The starting design was a nanobody that lay against the strands of a cyanobacterial DUF1822 domain-containing protein, making contact through CDR2, CDR3 and part of its framework. All structures and binding effects described here came from computation rather than measurement. Numbering is sequential along each chain, not by an antibody scheme.

Target sequence: MSAVTLTDRQIWDELAKLLAPINIDRIATQHLEACNYTIRGYWDSNNKFYEEIALIHPICADLIGRSIGTNLTNNHPNSDWIKLKILLKADLSASKKDLVNDEEDDEIGELTLILDTNLKVIDENWSIDLESPFVIAKIQPN

Starting nanobody: QVQLQESGGGLVQAGGSLRLSCAASGNTSSIPSIGWYRQAPGKEREFVAAISVDGYTNYADSVKGRFTISRDNAKNTVYLQMNSLKPEDTAVYYCASNGGTYWGQGTQVTVSS

Modelled complex:
């Protein structure tokens, strides 16, 4: 059987067209406002648990990836999804930090949103830079 | 949307046991961390226990040694086994997904002395 190759950009371009009505800044901001810029229950890459992570706003959101897929388990037909990977950065343009050099690291982390085929957000995943000056991790040890 | 439904609450005498379930429904690509929280009348909602995707667990000091959290990924369900229950464990128990965006409706646990 010959290898199947997906070298045609048409699928990826059509996905971008499907998502064009979605304002990434707006969807990310709505999500952040819904959680009051606070992540409850976060496990870092070393499996350390934080009861609460607060993000300093305002925050800029950049789409850095998109993917689609389907759940092929025999108990869940038609389980199609769209995934948006969004880079979160501090929005320093509106901050009193206009006296601070532009060379500061502004990265906060990544927000991955999972959408259904009606383009409704159905899930989220966070990957947060706990060393960012725009992230406040509240220590609630065991 | 991911929906979380708690079950297993009820009335139990001090020293007794209950097992709570948190069933997740909806279309997800992976099941994140799930946590249990509780709120007693007139008090703030407080953390009880959490379990990561990989099975790491964390417990509040007040329940450590008495409560055990576990998960069944095939059923998208997280369990909270509560042993040696005390009247101060009386509360509405909620489960929540990673990030605290999705919460269940709560299940009442009442421990009589």
């Amino acid at each position: 059987m010959s290898a199947v190759t997906l070298t045609d950009r048409q699928i990826w371009d059509e996905l971008a067209k499907l998502l064009a009505p979605i304002n990434i800044d707006r969807i990310a901001t709505q999500h952040l406002e819904a959680c009051n810029y606070t992540i409850r229950g976060y496990w870092d890459s070393n499996n350390k648990f934080y009861e609460e992570i607060a993000l300093i706003h305002p925050i800029c959101a950049d789409l850095i990836g998109r993917s689609i897929g389907t759940n092929l388990t025999n108990n869940h037909p038609n389980s199609d999804w769209i995934k948006l990977k969004i880079l979160l950065k501090a929005d320093l343009s509106a901050s009193k930090k206009d006296l601070v050099n532009d060379e500061e690291d502004d990265e906060i982390g990544e927000l991955t949103l999972i959408l259904d085929t009606n383009l409704k957000v159905i899930d989220e995943n966070w990957s947060i830079d706990l060393e960012s000056p725009f992230v406040i991790a509240k220590i609630q040890p065991n | 949307q991911v929906q979380l439904q708690e079950s297993g609450g009820g009335l139990v005498q001090a020293g007794g046991s209950l097992r709570l379930s948190c069933a997740a429904s909806g279309n997800t690509s992976s099941i994140p961390s799930i946590g249990w929280y509780r709120q007693a009348p007139g008090k703030e909602r407080e953390f009880v226990a959490a379990i990561s995707v990989d099975g790491y667990t964390n417990y509040a000091d007040s329940v450590k040694g008495r409560f055990t959290i576990s998960r069944d990924n095939a059923k998208n369900t997280v369990y909270l086994q509560m042993n040696s229950l005390k009247p101060e464990d009386t509360a509405v128990y909620y489960c929540a997904s990673n990030g605290g965006t999705y919460w269940g409706q709560g299940t009442q646990v009442t421990v009589s002395s």

In CDR2, A50, S52, Y56 and N58 covered a patch formed by the target's W43, N47 and F49, while framework F47 rested on target F49 and E51. In CDR3, G99 and G100 made backbone hydrogen bonds with the backbone of target R40, and T101 bonded to target E124. The binder's V2 and Y102 met target I122 and D123.

The first mutant, S29W+N58F+N98Y, was a poorer predicted binder than the starting design, which remained the running best. S29 in CDR1 had made no lasting contact, N58 had lain against target W43 and F49, and N98 in CDR3 had grazed the target around G41 and W126. The mutant could not be placed reliably. Its new aromatic rings may have crowded the interface, but no single substitution could be blamed.

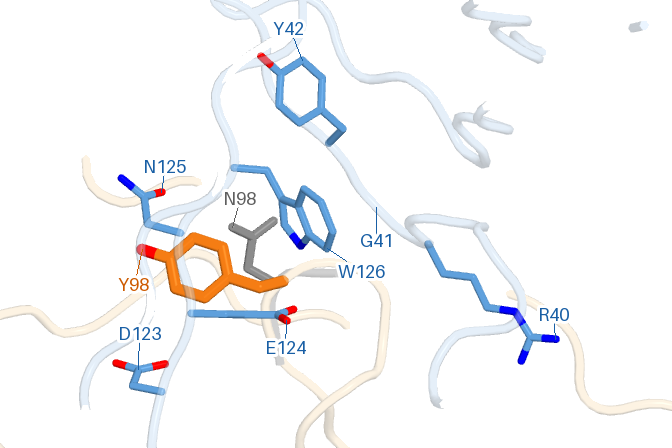
N98Y near target R40, G41, Y42 and W126, with the old side chain gray, the new one orange and target residues blue. Throughout, dashed lines are the polar contacts of just the one model drawn; the text goes by what most predictions agree on, which may be fewer bonds.

S52N was predicted to stabilize the complex and became the running best. Like serine, asparagine packed against target W43, but it also hydrogen-bonded to target N47. Its longer reach and amide group probably suited a spot where an aromatic ring adjoins a polar partner.

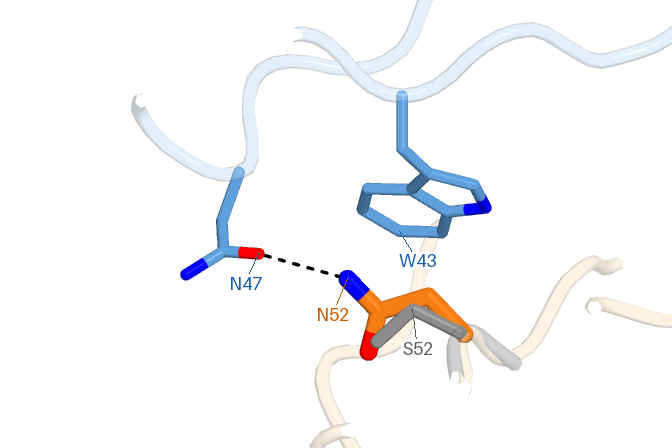
S52N beside target W43 and N47.

A50M+Y102H was expected to be a much weaker binder and was dropped. A50 had sat against target W43 and F49, while Y102 had packed on target I122 and D123 and bonded to their backbone. No dependable model of the complex emerged. Methionine may have been too long for the space alanine filled, although histidine could also have been responsible.

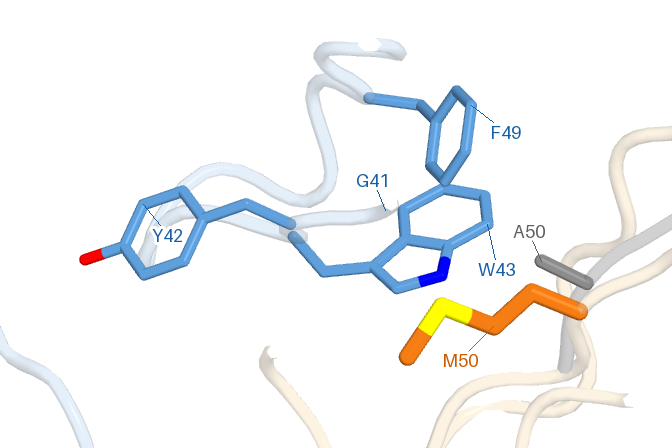
A50M near target G41, Y42, W43 and F49.

S30D+N52S gave a poorer predicted binder than the running best. Position 30 in CDR1 made no consistent contact with either side chain. The restored S52 lost the bond to target N47 and only brushed target W43, and Y102 lost its bonds to the target backbone. Undoing the earlier gain plausibly explained the decline, though the aspartate's share was unknown.

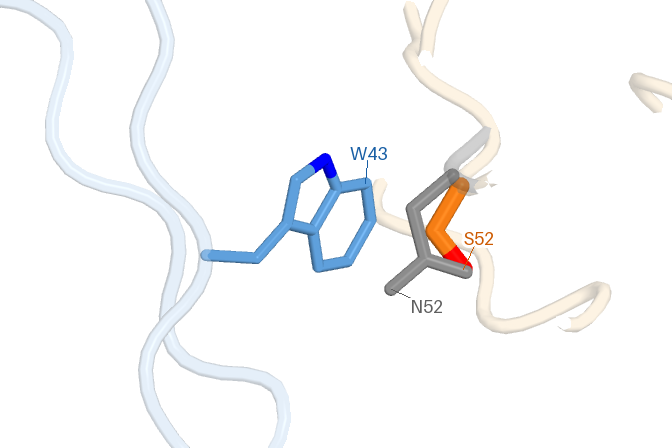
N52S beside target W43, with the old binder superimposed on the new pose.

N52F+Y59T+Y102M was predicted to destabilize the complex greatly. Phenylalanine could not supply N52's hydrogen bond to target N47, nor methionine Y102's bonds to the backbone of target I122 and D123. Y59 had made only glancing contact with target Q140. Without a credible bound structure, the damage could not be apportioned.

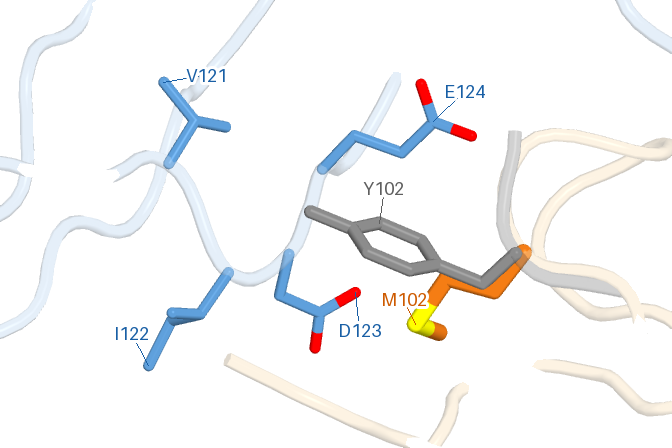
Y102M near target V121, I122, D123 and E124, with the mutant superimposed on the earlier pose.

N52S+N58V was expected to bind about as well as the running best, which was retained. S52 stayed against target W43 but gave up the bond to target N47. Meanwhile, V58 touched both target W43 and F49, where N58 had touched only F49. Added nonpolar contact may have offset the lost bond.

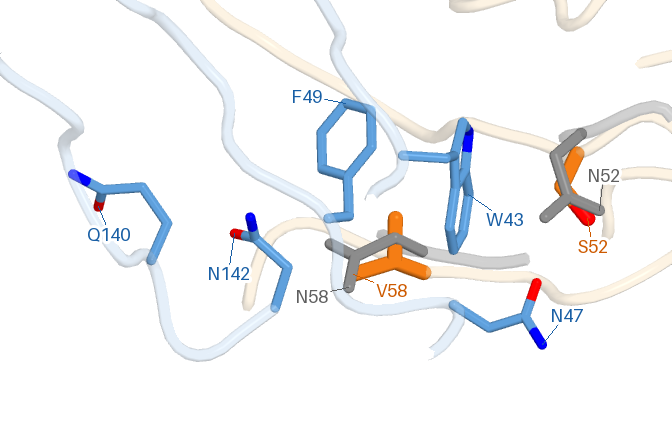
N52S+N58V beside target W43, N47 and F49.

P32R produced a far poorer predicted binder, with no trustworthy placement on the target. P32 in CDR1 had made no persistent contact, so lost contacts did not explain the result. Proline may have held the loop in a useful shape, or the long, charged arginine may have been hard to accommodate.

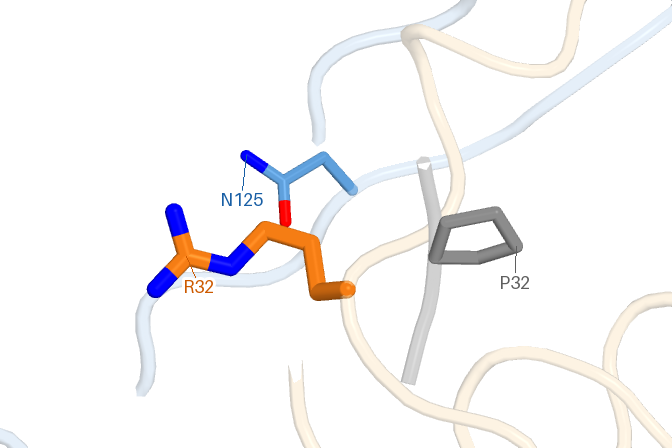
P32R near target N125, with the mutant superimposed on the earlier pose.

Y56N left the predicted stability of the complex essentially unchanged and was not adopted. Asparagine packed against target W43 and N47 as tyrosine had, although Y102 lost its bond to the backbone of target I122. An aromatic ring therefore seemed dispensable at position 56.

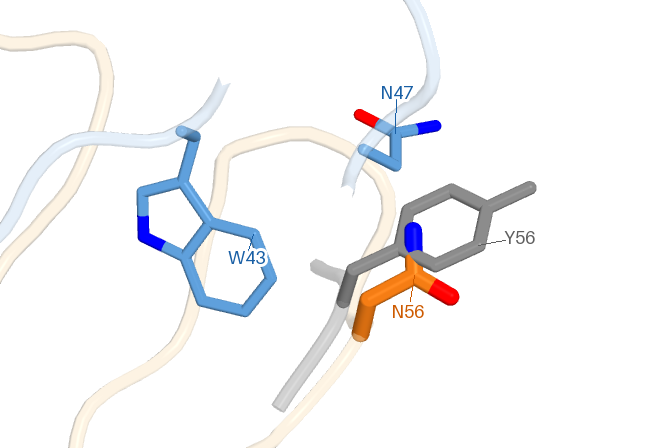
Y56N beside target W43 and N47.

With N52T, the nanobody was expected to be a much weaker binder. N52's contacts with target W43 and N47 gave way to an uncertain binding arrangement. Losing the amide seemed insufficient as an explanation, since serine also lacked it and had fared less badly. Threonine's branch close to the backbone may have fitted poorly beside the target's tryptophan.

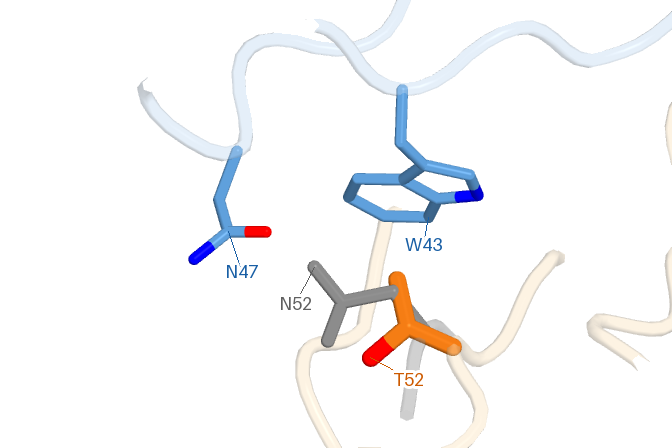
N52T beside target W43 and N47.

Y56N+N58G was predicted to destabilize the complex severely, and no reliable pose was found. Y56 had covered target W43 and N47, and N58 had contacted target F49. Because Y56N alone had been neutral, suspicion fell on glycine, by itself or in this pairing. It would leave no side chain against F49 and could loosen CDR2.

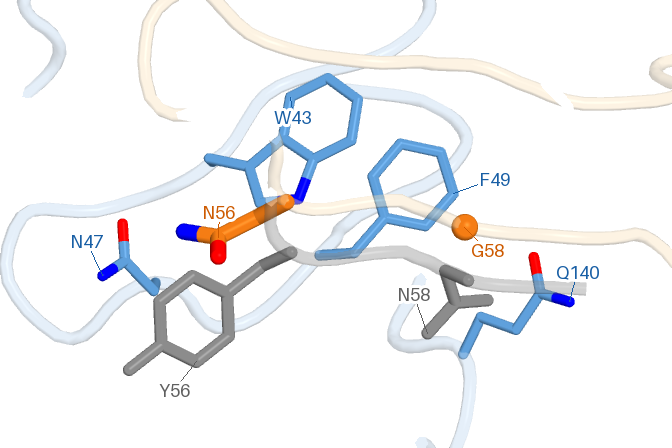
Y56N+N58G near target W43, N47 and F49.

T28I+S29F+N58A was a better predicted binder and became the running best, keeping N52. F29 packed against target W81 and I114, where serine had made no steady contact, and the binder's N27 now reached target I122. I28, like threonine, found no regular partner, while A58 preserved the contact with target F49. Engaging a new hydrophobic patch through CDR1 was a likely source of the gain, but the substitutions were not tested separately.

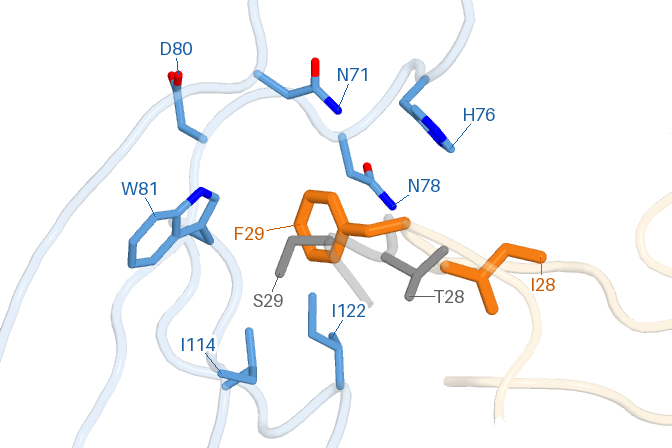
T28I+S29F near target W81, I114 and I122.

I28L+Y102A was expected to be a stronger binder than that design and replaced it. Leucine, which branches farther from the backbone than isoleucine, packed against target W81 and I122, while N27 lost its contact with I122. Y102 had by then been only skimming target V121 to D123, and A102 lightly touched target R40. Framework Y37 now packed on that arginine, the backbone of S97 bonded to it, and G100's backbone bonded to its side chain instead of its main chain. Either the CDR1 packing or this rearrangement could have helped.

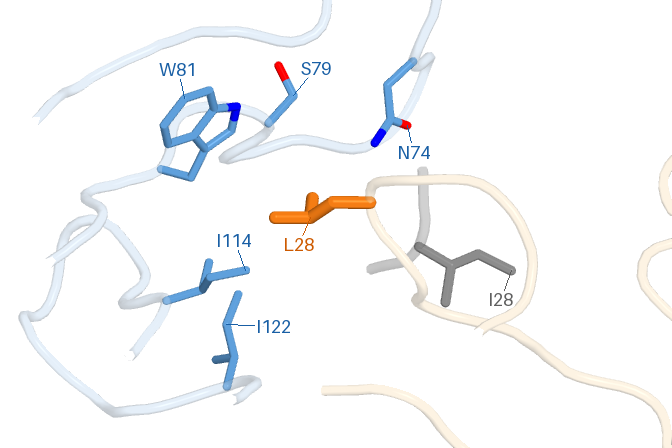
I28L near target W81, I114 and I122, with the old binder superimposed on the new pose.

G100L was predicted to destabilize the complex and was set aside. L100 packed against target E124 and bonded to it through the backbone, but the bonds from positions 97 and 100 to target R40 disappeared. Glycine probably allowed CDR3 a shape that held the arginine, and the new contact did not appear to compensate.

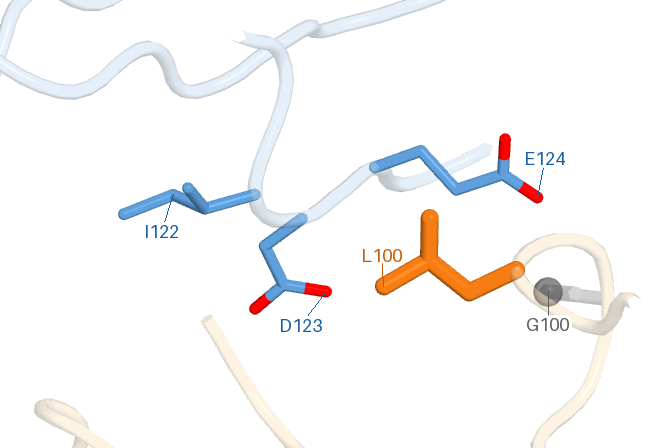
G100L beside target I122, D123 and E124.

Y56R was a poorer predicted binder, leaving the running best in place. Arginine packed against target W43 and N47 just as tyrosine had, so the contacts offered no clear reason. Since neutral asparagine had been tolerated earlier, the positive charge or long, flexible chain may have been unfavorable.

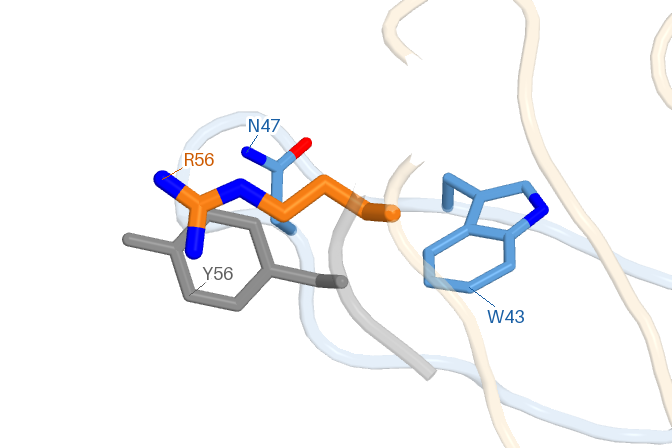
Y56R beside target W43 and N47.

F29R+S33A made little difference to predicted binding and was not carried forward. R29 kept phenylalanine's contact with target W81 but brought a positive charge near the like-charged target K83. Position 33 only grazed target W43 as either serine or alanine. Arginine can lie flat against a tryptophan ring, which may explain why it was tolerated.

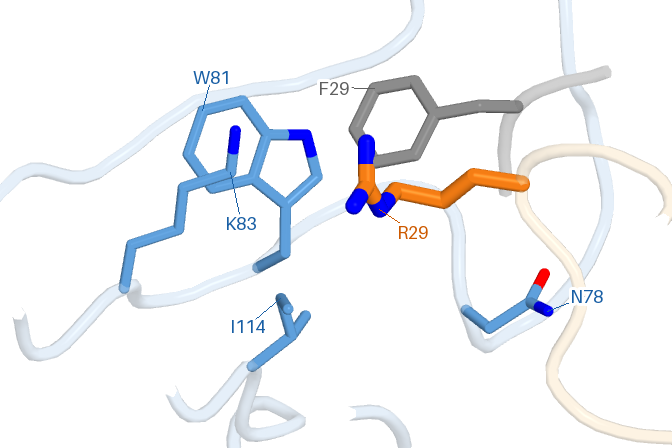
F29R near target W81, K83 and I114.

L28M+A50L was expected to be a far weaker binder, and its placement was unresolved. L28 had packed against target W81 and I122, and A50 against target W43 and F49. Both mutants that enlarged position 50 had now fared very badly, suggesting a tight space, though each carried a second substitution.

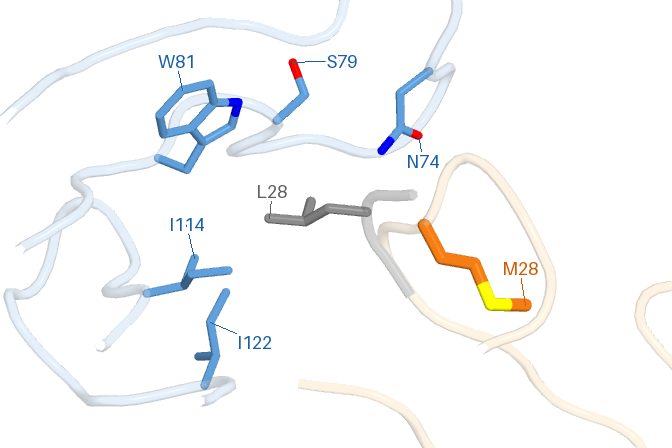
L28M near target W81, I114 and I122, with the mutant superimposed on the earlier pose.

G99A was predicted to destabilize the complex. Alanine added packing against target I39 and W126 and kept the backbone bond with target R40, but lost glycine's hydrogen bonds to target G41 and W126. The contacts of Y37, S97 and G100 with target R40 also vanished. Even a methyl group appeared enough to displace this closely fitted loop.

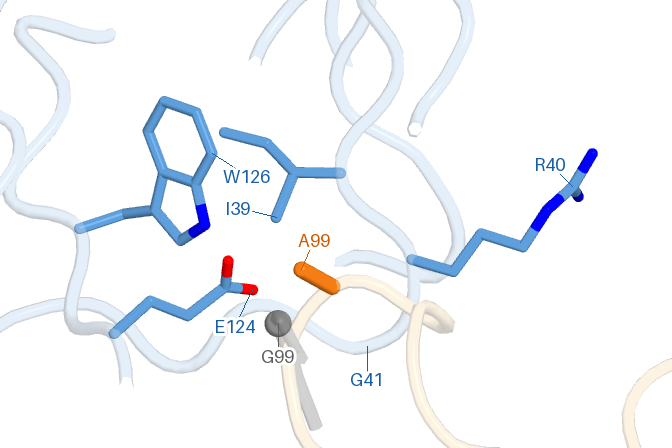
G99A among target I39, R40, G41 and W126.

The best design overall was therefore the one reached with I28L+Y102A, which differed from the start by T28L+S29F+S52N+N58A+Y102A. It was a far better predicted binder than the starting nanobody, although its interface was modelled with only moderate confidence.

Final nanobody: QVQLQESGGGLVQAGGSLRLSCAASGNLFSIPSIGWYRQAPGKEREFVAAINVDGYTAYADSVKGRFTISRDNAKNTVYLQMNSLKPEDTAVYYCASNGGTAWGQGTQVTVSS

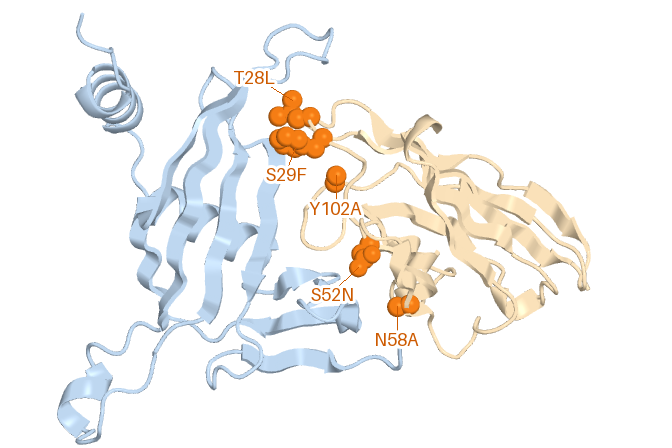
The final complex, with the target pale blue, the binder pale orange and side chains that differ from the start as orange spheres.

Taken together, the predictions favored a binder that engaged three parts of this target. At the hydrophobic patch around target W81 and I122, they favored leucine at binder position 28 and phenylalanine at 29, with arginine also tolerated at 29. At target W43, N47 and F49, they favored a hydrogen-bonding asparagine at 52, alanine at 50, a small side chain at 58 and an uncharged one at 56, supported by framework F47. Around target R40, G41 and W126, they favored glycines at 99 and 100, whose bare backbone could approach closely, with Y37 and W103 packed against the arginine and alanine sufficing at 102. Single substitutions argued against threonine at 52, arginine at 32 or 56, and added side chains at 99 or 100. Combined substitutions suggested, less firmly, avoiding bulk at 50 and glycine at 58.